# Editing a minibinder against a ubiquitin-like domain

The surface covered by the binder was a patch of β-strands and neighboring loops on a ubiquitin-like domain-containing protein from Eubacteriales. It mixed hydrophobic side chains with polar and acidic ones. The 93-residue minibinder lay against it with its fourth and fifth strands and its helix. All structures and outcomes described here were computed, and none was tested in the laboratory.

Target sequence: METKLLITLDIASISQSFEVLVPDFLKVKELIPLFVKIAEELSGKMYQSSGTEFLCSCAENTLLDANSTLGEYHIKNGDRFILL

Starting binder sequence: MEDGEILDVVEGESDGFRFRGEKRENAIILSLEFESESVRQRIRLRYDKEEKRWNLVSYEADLKSESENLAKIREAQAKHFREFRSFLRRVIQ

Predicted starting complex, target first:
């Protein structure tokens, strides 16, 4: 089964935002590399990955735990996240 | 006070970036501020030692227009943001 959420992803280090479709069952530590790749591709390679990024949820006002999934945080379509 | 007195402070400033980490009696406060002609950004995180939880206290970002000069500014921004992440990683892990 594939459950996808449409979210707004703010790439804080380059001050750009993108809308992305994400599965809700991947762990945050698995999502971050995917978001990095999206940031690299959509920013015209302006984004340079560090391998040390973190993910925040604006709806939950929290830094997401690397071993948790988005489904565990009750994420809804339209929610905003910040890649730090 | 809710957060208590400051026990330790780490801070830095470069190229429009201001970074500050405060270890307090009851909390850890991390803040990053960036201000330029075309970009304004503020990020503030708070760790509550009693609840053992990180909260996103505030996030402000103003993404203006694109230009060739803006891309170079964002490249410098990404460089200094790496230092912020390094500090955050040390505090969390």
């Amino acid at each position: 089964m594939e459950t996808k959420l449409l979210i707004t992803l703010d790439i804080a280090s380059i001050s750009q935002s993108f809308e992305v479709l994400v599965p809700d069952f991947l762990k945050v530590k698995e999502l971050i590399p995917l978001f990095v790749k999206i940031a690299e591709e959509l920013s015209g390679k302006m984004y340079q990955s560090s391998g040390t990024e973190f993910l925040c949820s604006c709806a939950e006002n929290t830094l997401l735990d690397a071993n948790s999934t988005l489904g565990e945080y009750h994420i809804k379509n339209g929610d905003r996240f910040i890649l730090l | 006070m809710e957060d208590g007195e400051i026990l330790d402070v780490v801070e830095g400033e470069s190229d429009g970036f201001r970074f500050r980490g405060e270890k307090r009696e009851n909390a850890i406060i991390l803040s990053l501020e960036f201000e330029s002609e075309s970009v304004r950004q503020r990020i503030r995180l708070r760790y509550d030692k009693e609840e053992k939880r990180w909260n996103l206290v505030s996030y402000e970002a103003d993404l203006k227009s694109e230009s060739e000069n803006l891309a170079k500014i964002r490249e410098a921004q990404a460089k200094h943001f790496r230092e912020f992440r390094s500090f955050l990683r040390r505090v969390i892990q």

Each round edited the parent sequence, meaning the best binder up to that point, and was judged against it.

## Round 1: L56E and R85D

Together, L56E and R85D were computed to be unfavorable, and the variant could not be placed reliably on the target. In the parent sequence, Leu56 on the fifth strand lay against target Cys58 and Asn61. Arg85 on the helix hydrogen-bonded to target Tyr47 and the Leu84 backbone, and touched Glu53. An aspartate there might have been repelled by Glu53, but either edit could have been responsible.

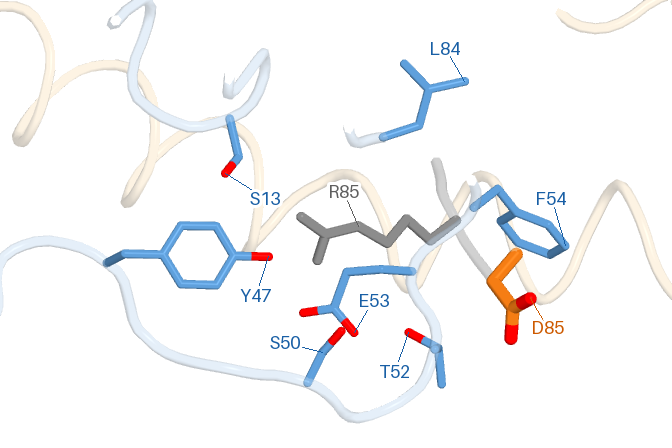
R85D overlaid on the parent's pose near target Tyr47, Glu53 and Leu84, with the old side chain gray, the new one orange and target residues blue. In every panel, a dashed line is a polar contact in that particular model; a bond that most other predictions lack is treated as absent in the text.

## Round 2: N55V

N55V was predicted to be neutral. Asn55, on the binder's fifth strand, only grazed target Asn61 and Thr62, and valine did the same, so the polar amide probably contributed little. The edit was not kept.

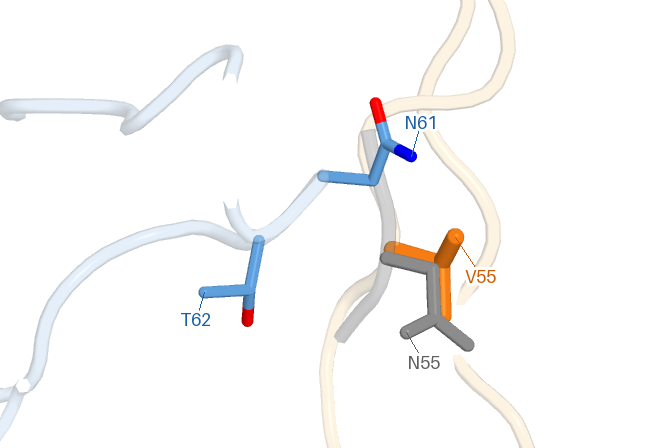
N55V beside target Asn61 and Thr62.

## Round 3: L45V and Y59W

The prediction for L45V with Y59W was deleterious, with no dependable binding mode. Binder Leu45, on the fourth strand, had been marginally in touch with target Cys56 and Leu84. Tyr59, on the fifth, had hydrogen-bonded to target Asp10 and rested against Ile82. Tryptophan is larger and lacks the hydroxyl, while valine could have loosened the binder's own packing. The two effects were not separated.

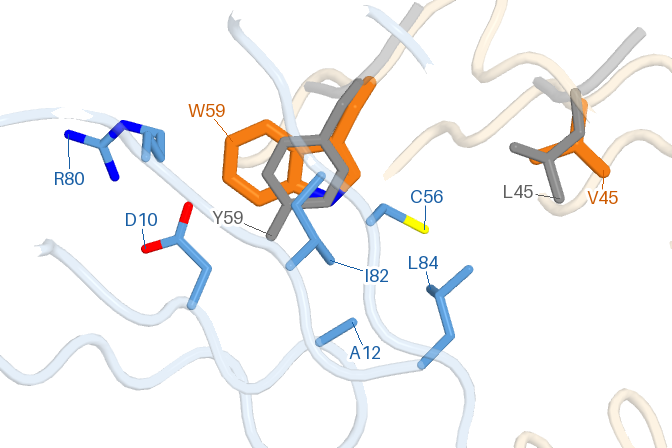
Y59W and L45V with target Asp10, Cys56, Ile82 and Leu84.

## Round 4: R53M

R53M made no appreciable difference to the prediction and was set aside. Arg53, on the fifth strand, had brushed target Glu60 and Thr62, whereas methionine made no lasting contact. The positive charge apparently gained little from the nearby glutamate.

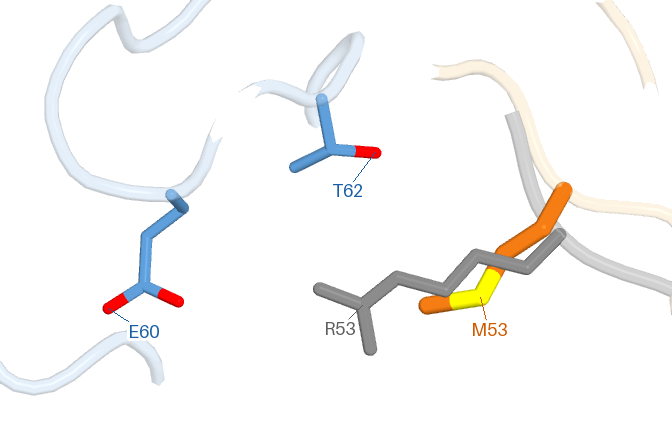
R53M near target Glu60 and Thr62.

## Round 5: F81K and R89Q

Combining F81K and R89Q on the helix was computed to be unfavorable, and left the binder's position uncertain. The Phe81 ring had sat against target Ala12, Ser13 and Leu84, while Arg89 had leaned on target Thr52. Lysine would bring a charge to a largely nonpolar contact, a plausible cost that this round alone could not establish.

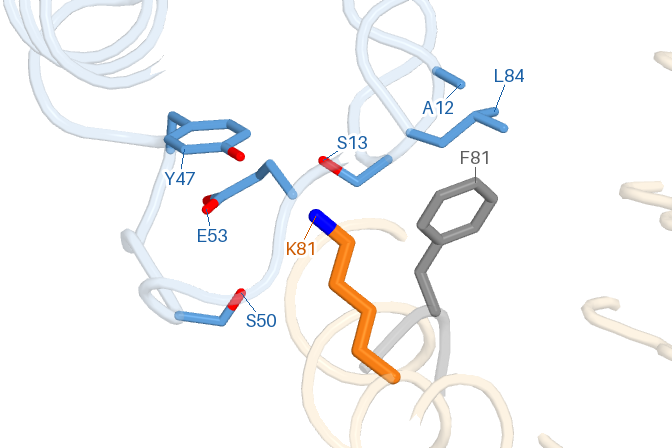
F81K superimposed on the parent's pose, near target Ala12, Ser13 and Leu84.

## Round 6: R89Q

On its own, R89Q was predicted to be neutral and was not retained. Arginine's contact with target Thr52 gave way to a glancing approach to Thr52 and Phe54. This tolerance pointed to F81K as the likelier source of the previous round's loss.

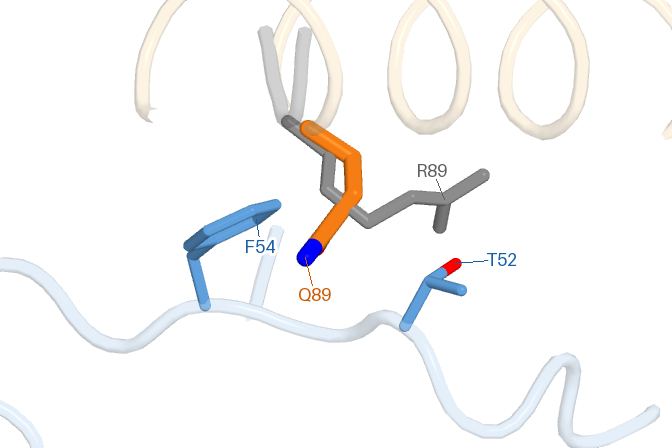
R89Q beside target Thr52 and Phe54.

## Round 7: L45F and R85E

L45F paired with R85E was predicted to be deleterious, and no trustworthy complex emerged. Glutamate could not be expected to reproduce binder Arg85's hydrogen bond to the backbone of target Leu84, and it would again put an acid near target Glu53. Phenylalanine, however, might have crowded the binder's sheet where Leu45 had scarcely reached the target, so the cause stayed open.

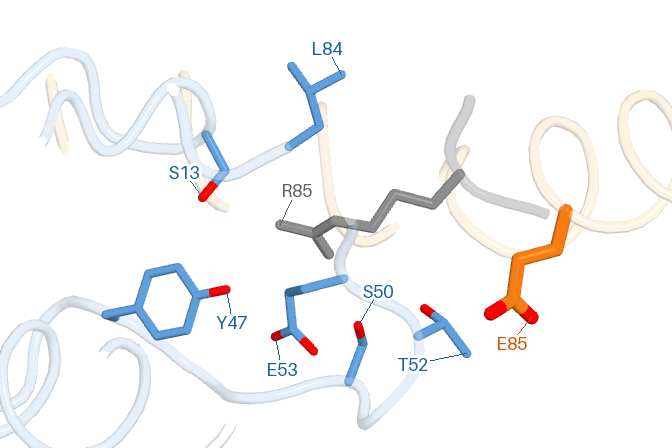
R85E laid onto the parent's pose, among target Tyr47, Glu53 and Leu84.

## Round 8: L88V

The computed effect of L88V was neutral, and leucine stayed. Both side chains reached from the helix to target Phe54, suggesting that a smaller hydrophobic group sufficed. Binder Arg89 gained a hydrogen bond to the target Thr52 backbone without any clear benefit.

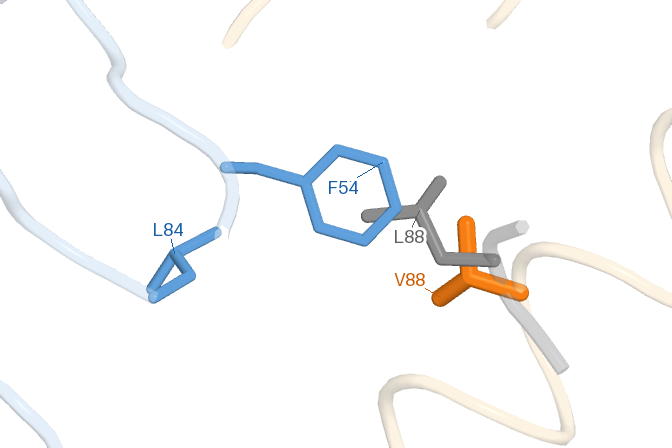
L88V with target Phe54 and Leu84.

## Round 9: L56Q

L56Q was also predicted to be neutral and was not adopted. Glutamine gave up leucine's packing against target Cys58 and Asn61 but kept the backbone hydrogen bond with Asn61. Neighboring binder Val57 picked up contacts with target Cys56 and Asn61, while binder Arg74 lost touch with target Met46. Strand pairing, helped by the neighbor, may have made up for the missing leucine.

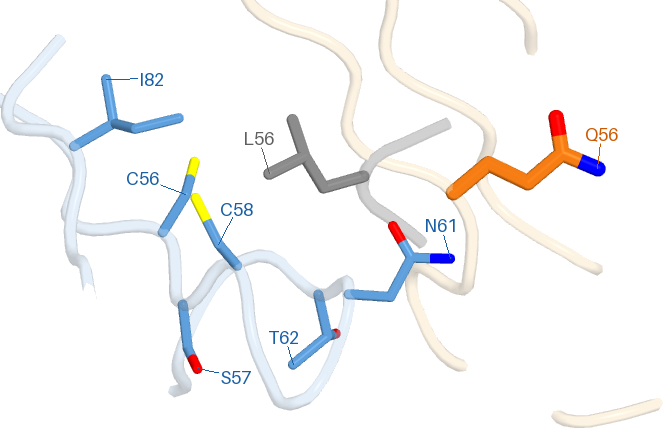
L56Q near target Cys56, Cys58 and Asn61.

## Round 10: R85L and R89S

R85L and R89S together came out neutral in the prediction, and neither was carried forward. Binder Leu85 kept contact with target Leu84 but lost arginine's hydrogen bonds and its contact with Glu53. Ser89 touched target Phe54 instead of Thr52. Neither arginine appeared indispensable in this parent sequence, however well connected Arg85 had looked.

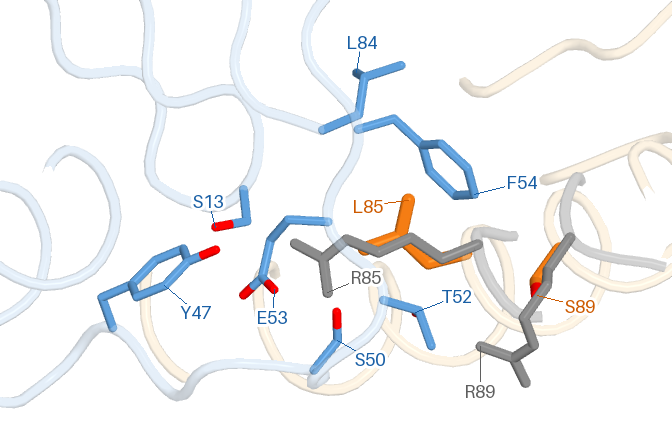
R85L and R89S with target Thr52, Glu53, Phe54 and Leu84.

## Round 11: L56F and R85Y

The double edit L56F and R85Y was computed to be unfavorable, with no well-defined placement of the binder. One ring replaced the leucine beside target Cys58 and Asn61, and the other replaced the arginine beside target Tyr47 and Leu84. Either might have been hard to accommodate.

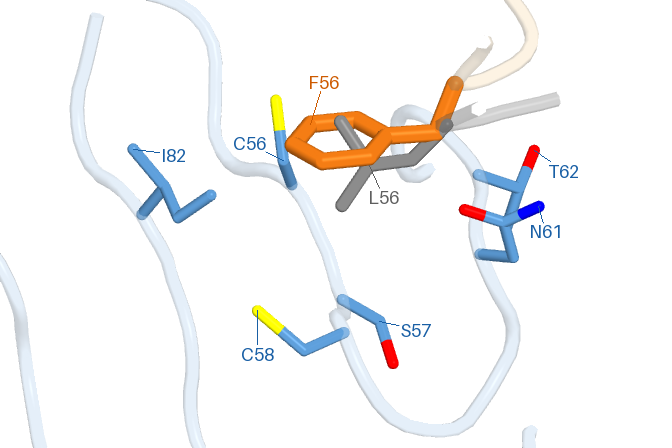
L56F near target Cys56, Cys58, Asn61 and Ile82.

## Round 12: R85Y

R85Y alone was predicted to be neutral, so the parent sequence stood. Tyrosine lost the contacts with target Tyr47 and Glu53, but lay against Ser50 and Leu84 and still hydrogen-bonded to the Leu84 backbone. Binder Phe81 lost its own contact with Leu84. The preceding loss therefore implicated L56F, alone or in combination, perhaps because a rigid ring disturbed the strand pairing that glutamine had preserved.

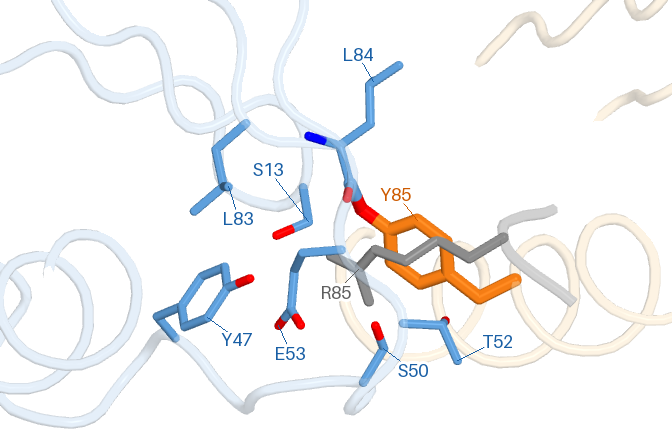
R85Y among target Tyr47, Ser50, Glu53 and Leu84.

## Round 13: I92V

For I92V the computed outcome was neutral, and the edit was dropped. At the end of the helix, valine kept isoleucine's contact with target Phe54 and also touched target Leu63. As at binder position 88, a slightly smaller aliphatic group seemed adequate.

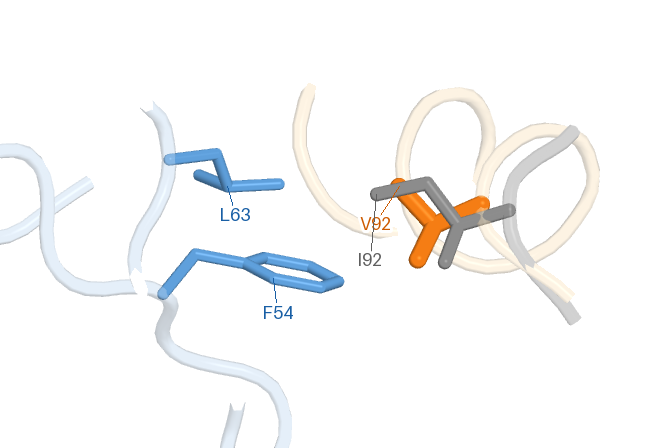
I92V against target Phe54 and Leu63.

## Round 14: Q41N and D62E

Q41N with D62E was predicted to be strongly beneficial, and both edits entered the parent sequence. On the fourth strand, Gln41 had hydrogen-bonded to the backbone of target Ala12, whereas the shorter Asn41 bonded to target Ser15. On the fifth, Asp62 had made no persistent contact, and Glu62 just reached Ser15.

Elsewhere, binder Tyr59 settled against target Ala12, and binder Arg85 and Arg89 gained hydrogen bonds to target Thr52 and its backbone, respectively. Such scattered changes suggested that the whole binder had seated better. Neither edit was tested alone, so the credit belonged to the pair.

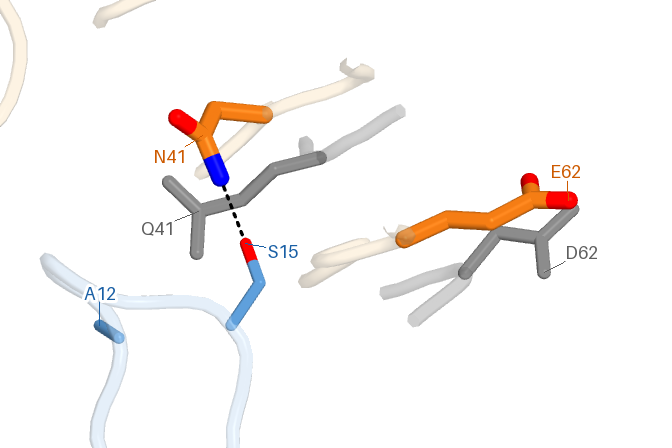
Q41N and D62E near target Ala12 and Ser15.

## Round 15: R82V

R82V was computed to be unfavorable, and arginine was retained. Both residues touched target Ser50 from the helix, but binder Arg85 lost its hydrogen bond to target Thr52. Binder Arg74 and Gln77 meanwhile gained contacts around target Ala12, Ser15 and Gln16, so the contacts gave no clear explanation. Valine's poor helix propensity may have contributed.

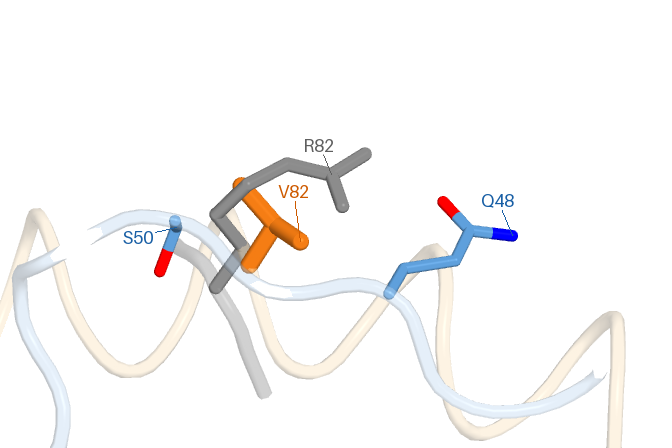
R82V beside target Gln48 and Ser50.

## Round 16: A78I

A78I was predicted to be beneficial and joined the parent sequence. Ala78, on the helix, had hardly reached target Gln48. Isoleucine nestled against target Ser13, Ile14, Met46 and Tyr47, and binder Arg85 gained a salt bridge with target Glu53. The larger side chain probably filled a partly hydrophobic hollow that alanine had left empty.

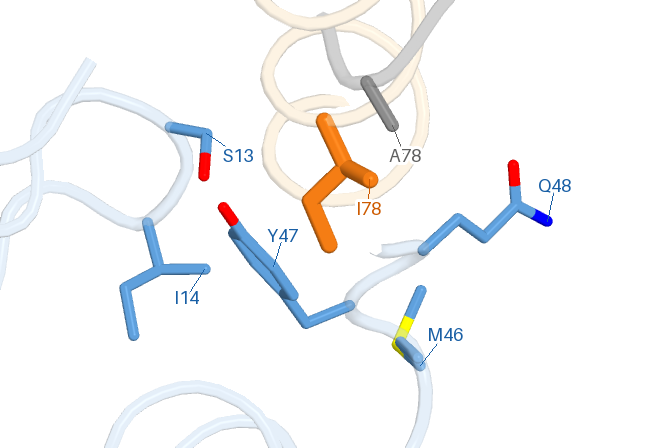
A78I among target Ser13, Ile14, Met46, Tyr47 and Gln48.

## Round 17: F81Q

F81Q was predicted to be strongly deleterious, and the binder no longer had a reliable position on the target. The edit removed the ring that had covered target Ala12, Ser13 and Leu84. Taken with the loss that accompanied F81K, this suggested that a flexible polar side chain could not replace that broad nonpolar surface.

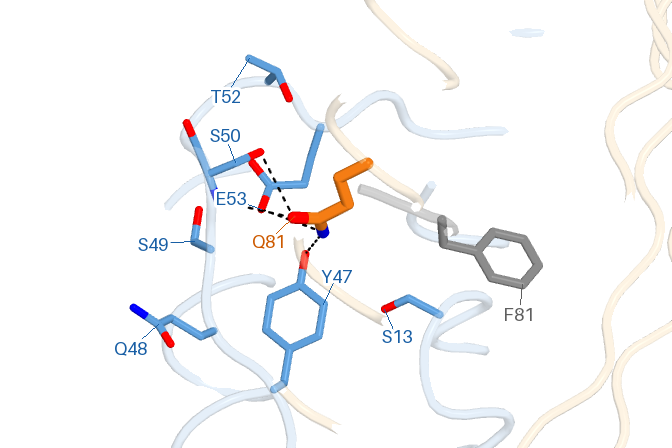
F81Q with target Ser13, Tyr47, Ser50 and Glu53.

## Round 18: I43L

I43L was computed to be highly unfavorable and was rejected. Leucine still reached target Leu84 from the fourth strand, as isoleucine had. However, binder Asn41 lost its hydrogen bond to target Ser15, binder Leu56 its contact with target Ile82, and binder Arg74 its packing against target Ile14. Since the two side chains are isomers, shape was the likely cause: β-branched isoleucine suits a strand and may have held the surrounding interface in place.

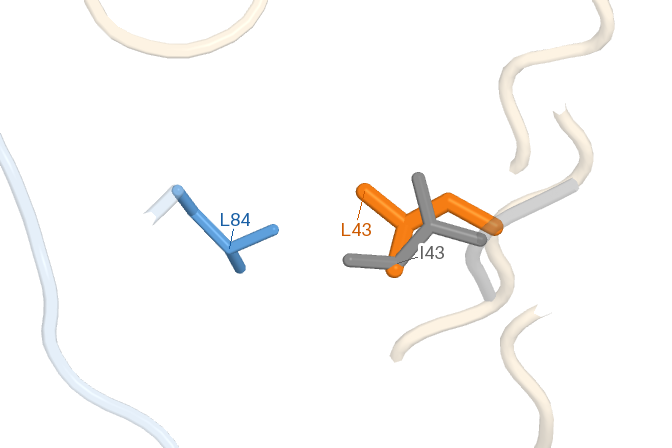
I43L against target Leu84.

## What the predictions favored on this target

The best design carried Q41N, D62E and A78I. It was computed to be far more favorable than the starting binder, and its interface was modelled with confidence.

Final binder sequence: MEDGEILDVVEGESDGFRFRGEKRENAIILSLEFESESVRNRIRLRYDKEEKRWNLVSYEAELKSESENLAKIREAQIKHFREFRSFLRRVIQ

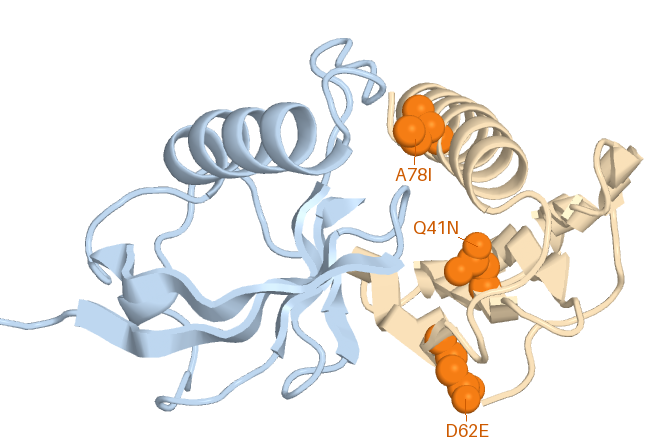
The final complex, with the target pale blue, the binder pale orange and the side chains that differ from the start as orange spheres.

The predictions favored a closely fitted hydrophobic center, with binder Ile43 against target Leu84, Phe81 across target Ala12, Ser13 and Leu84, and Ile78 beside target Ile14, Met46 and Tyr47. Beside it, they favored Asn41 together with Glu62 near target Ser15, and arginine over valine at binder position 82, which finally hydrogen-bonded to target Gln48.

Along the fifth strand, binder Trp54 and Leu56 paired through their backbones with target Leu63 and Asn61, and Tyr59 covered target Asp10, Ala12 and Ile82. Binder positions 88 and 92 met target Phe54 with aliphatic side chains, valine being enough at either. Positions 53, 55, 85 and 89 accepted varied chemistry in the starting design, although the arginines at 85 and 89 later formed further polar bonds and were not retested.

The clearest changes to avoid were a polar residue at binder position 81, leucine at 43 and valine at 82. Acids at 85, glutamate or phenylalanine at 56, tryptophan at 59 and replacements of Leu45 were also suspect, but each was predicted to be deleterious only as part of a pair.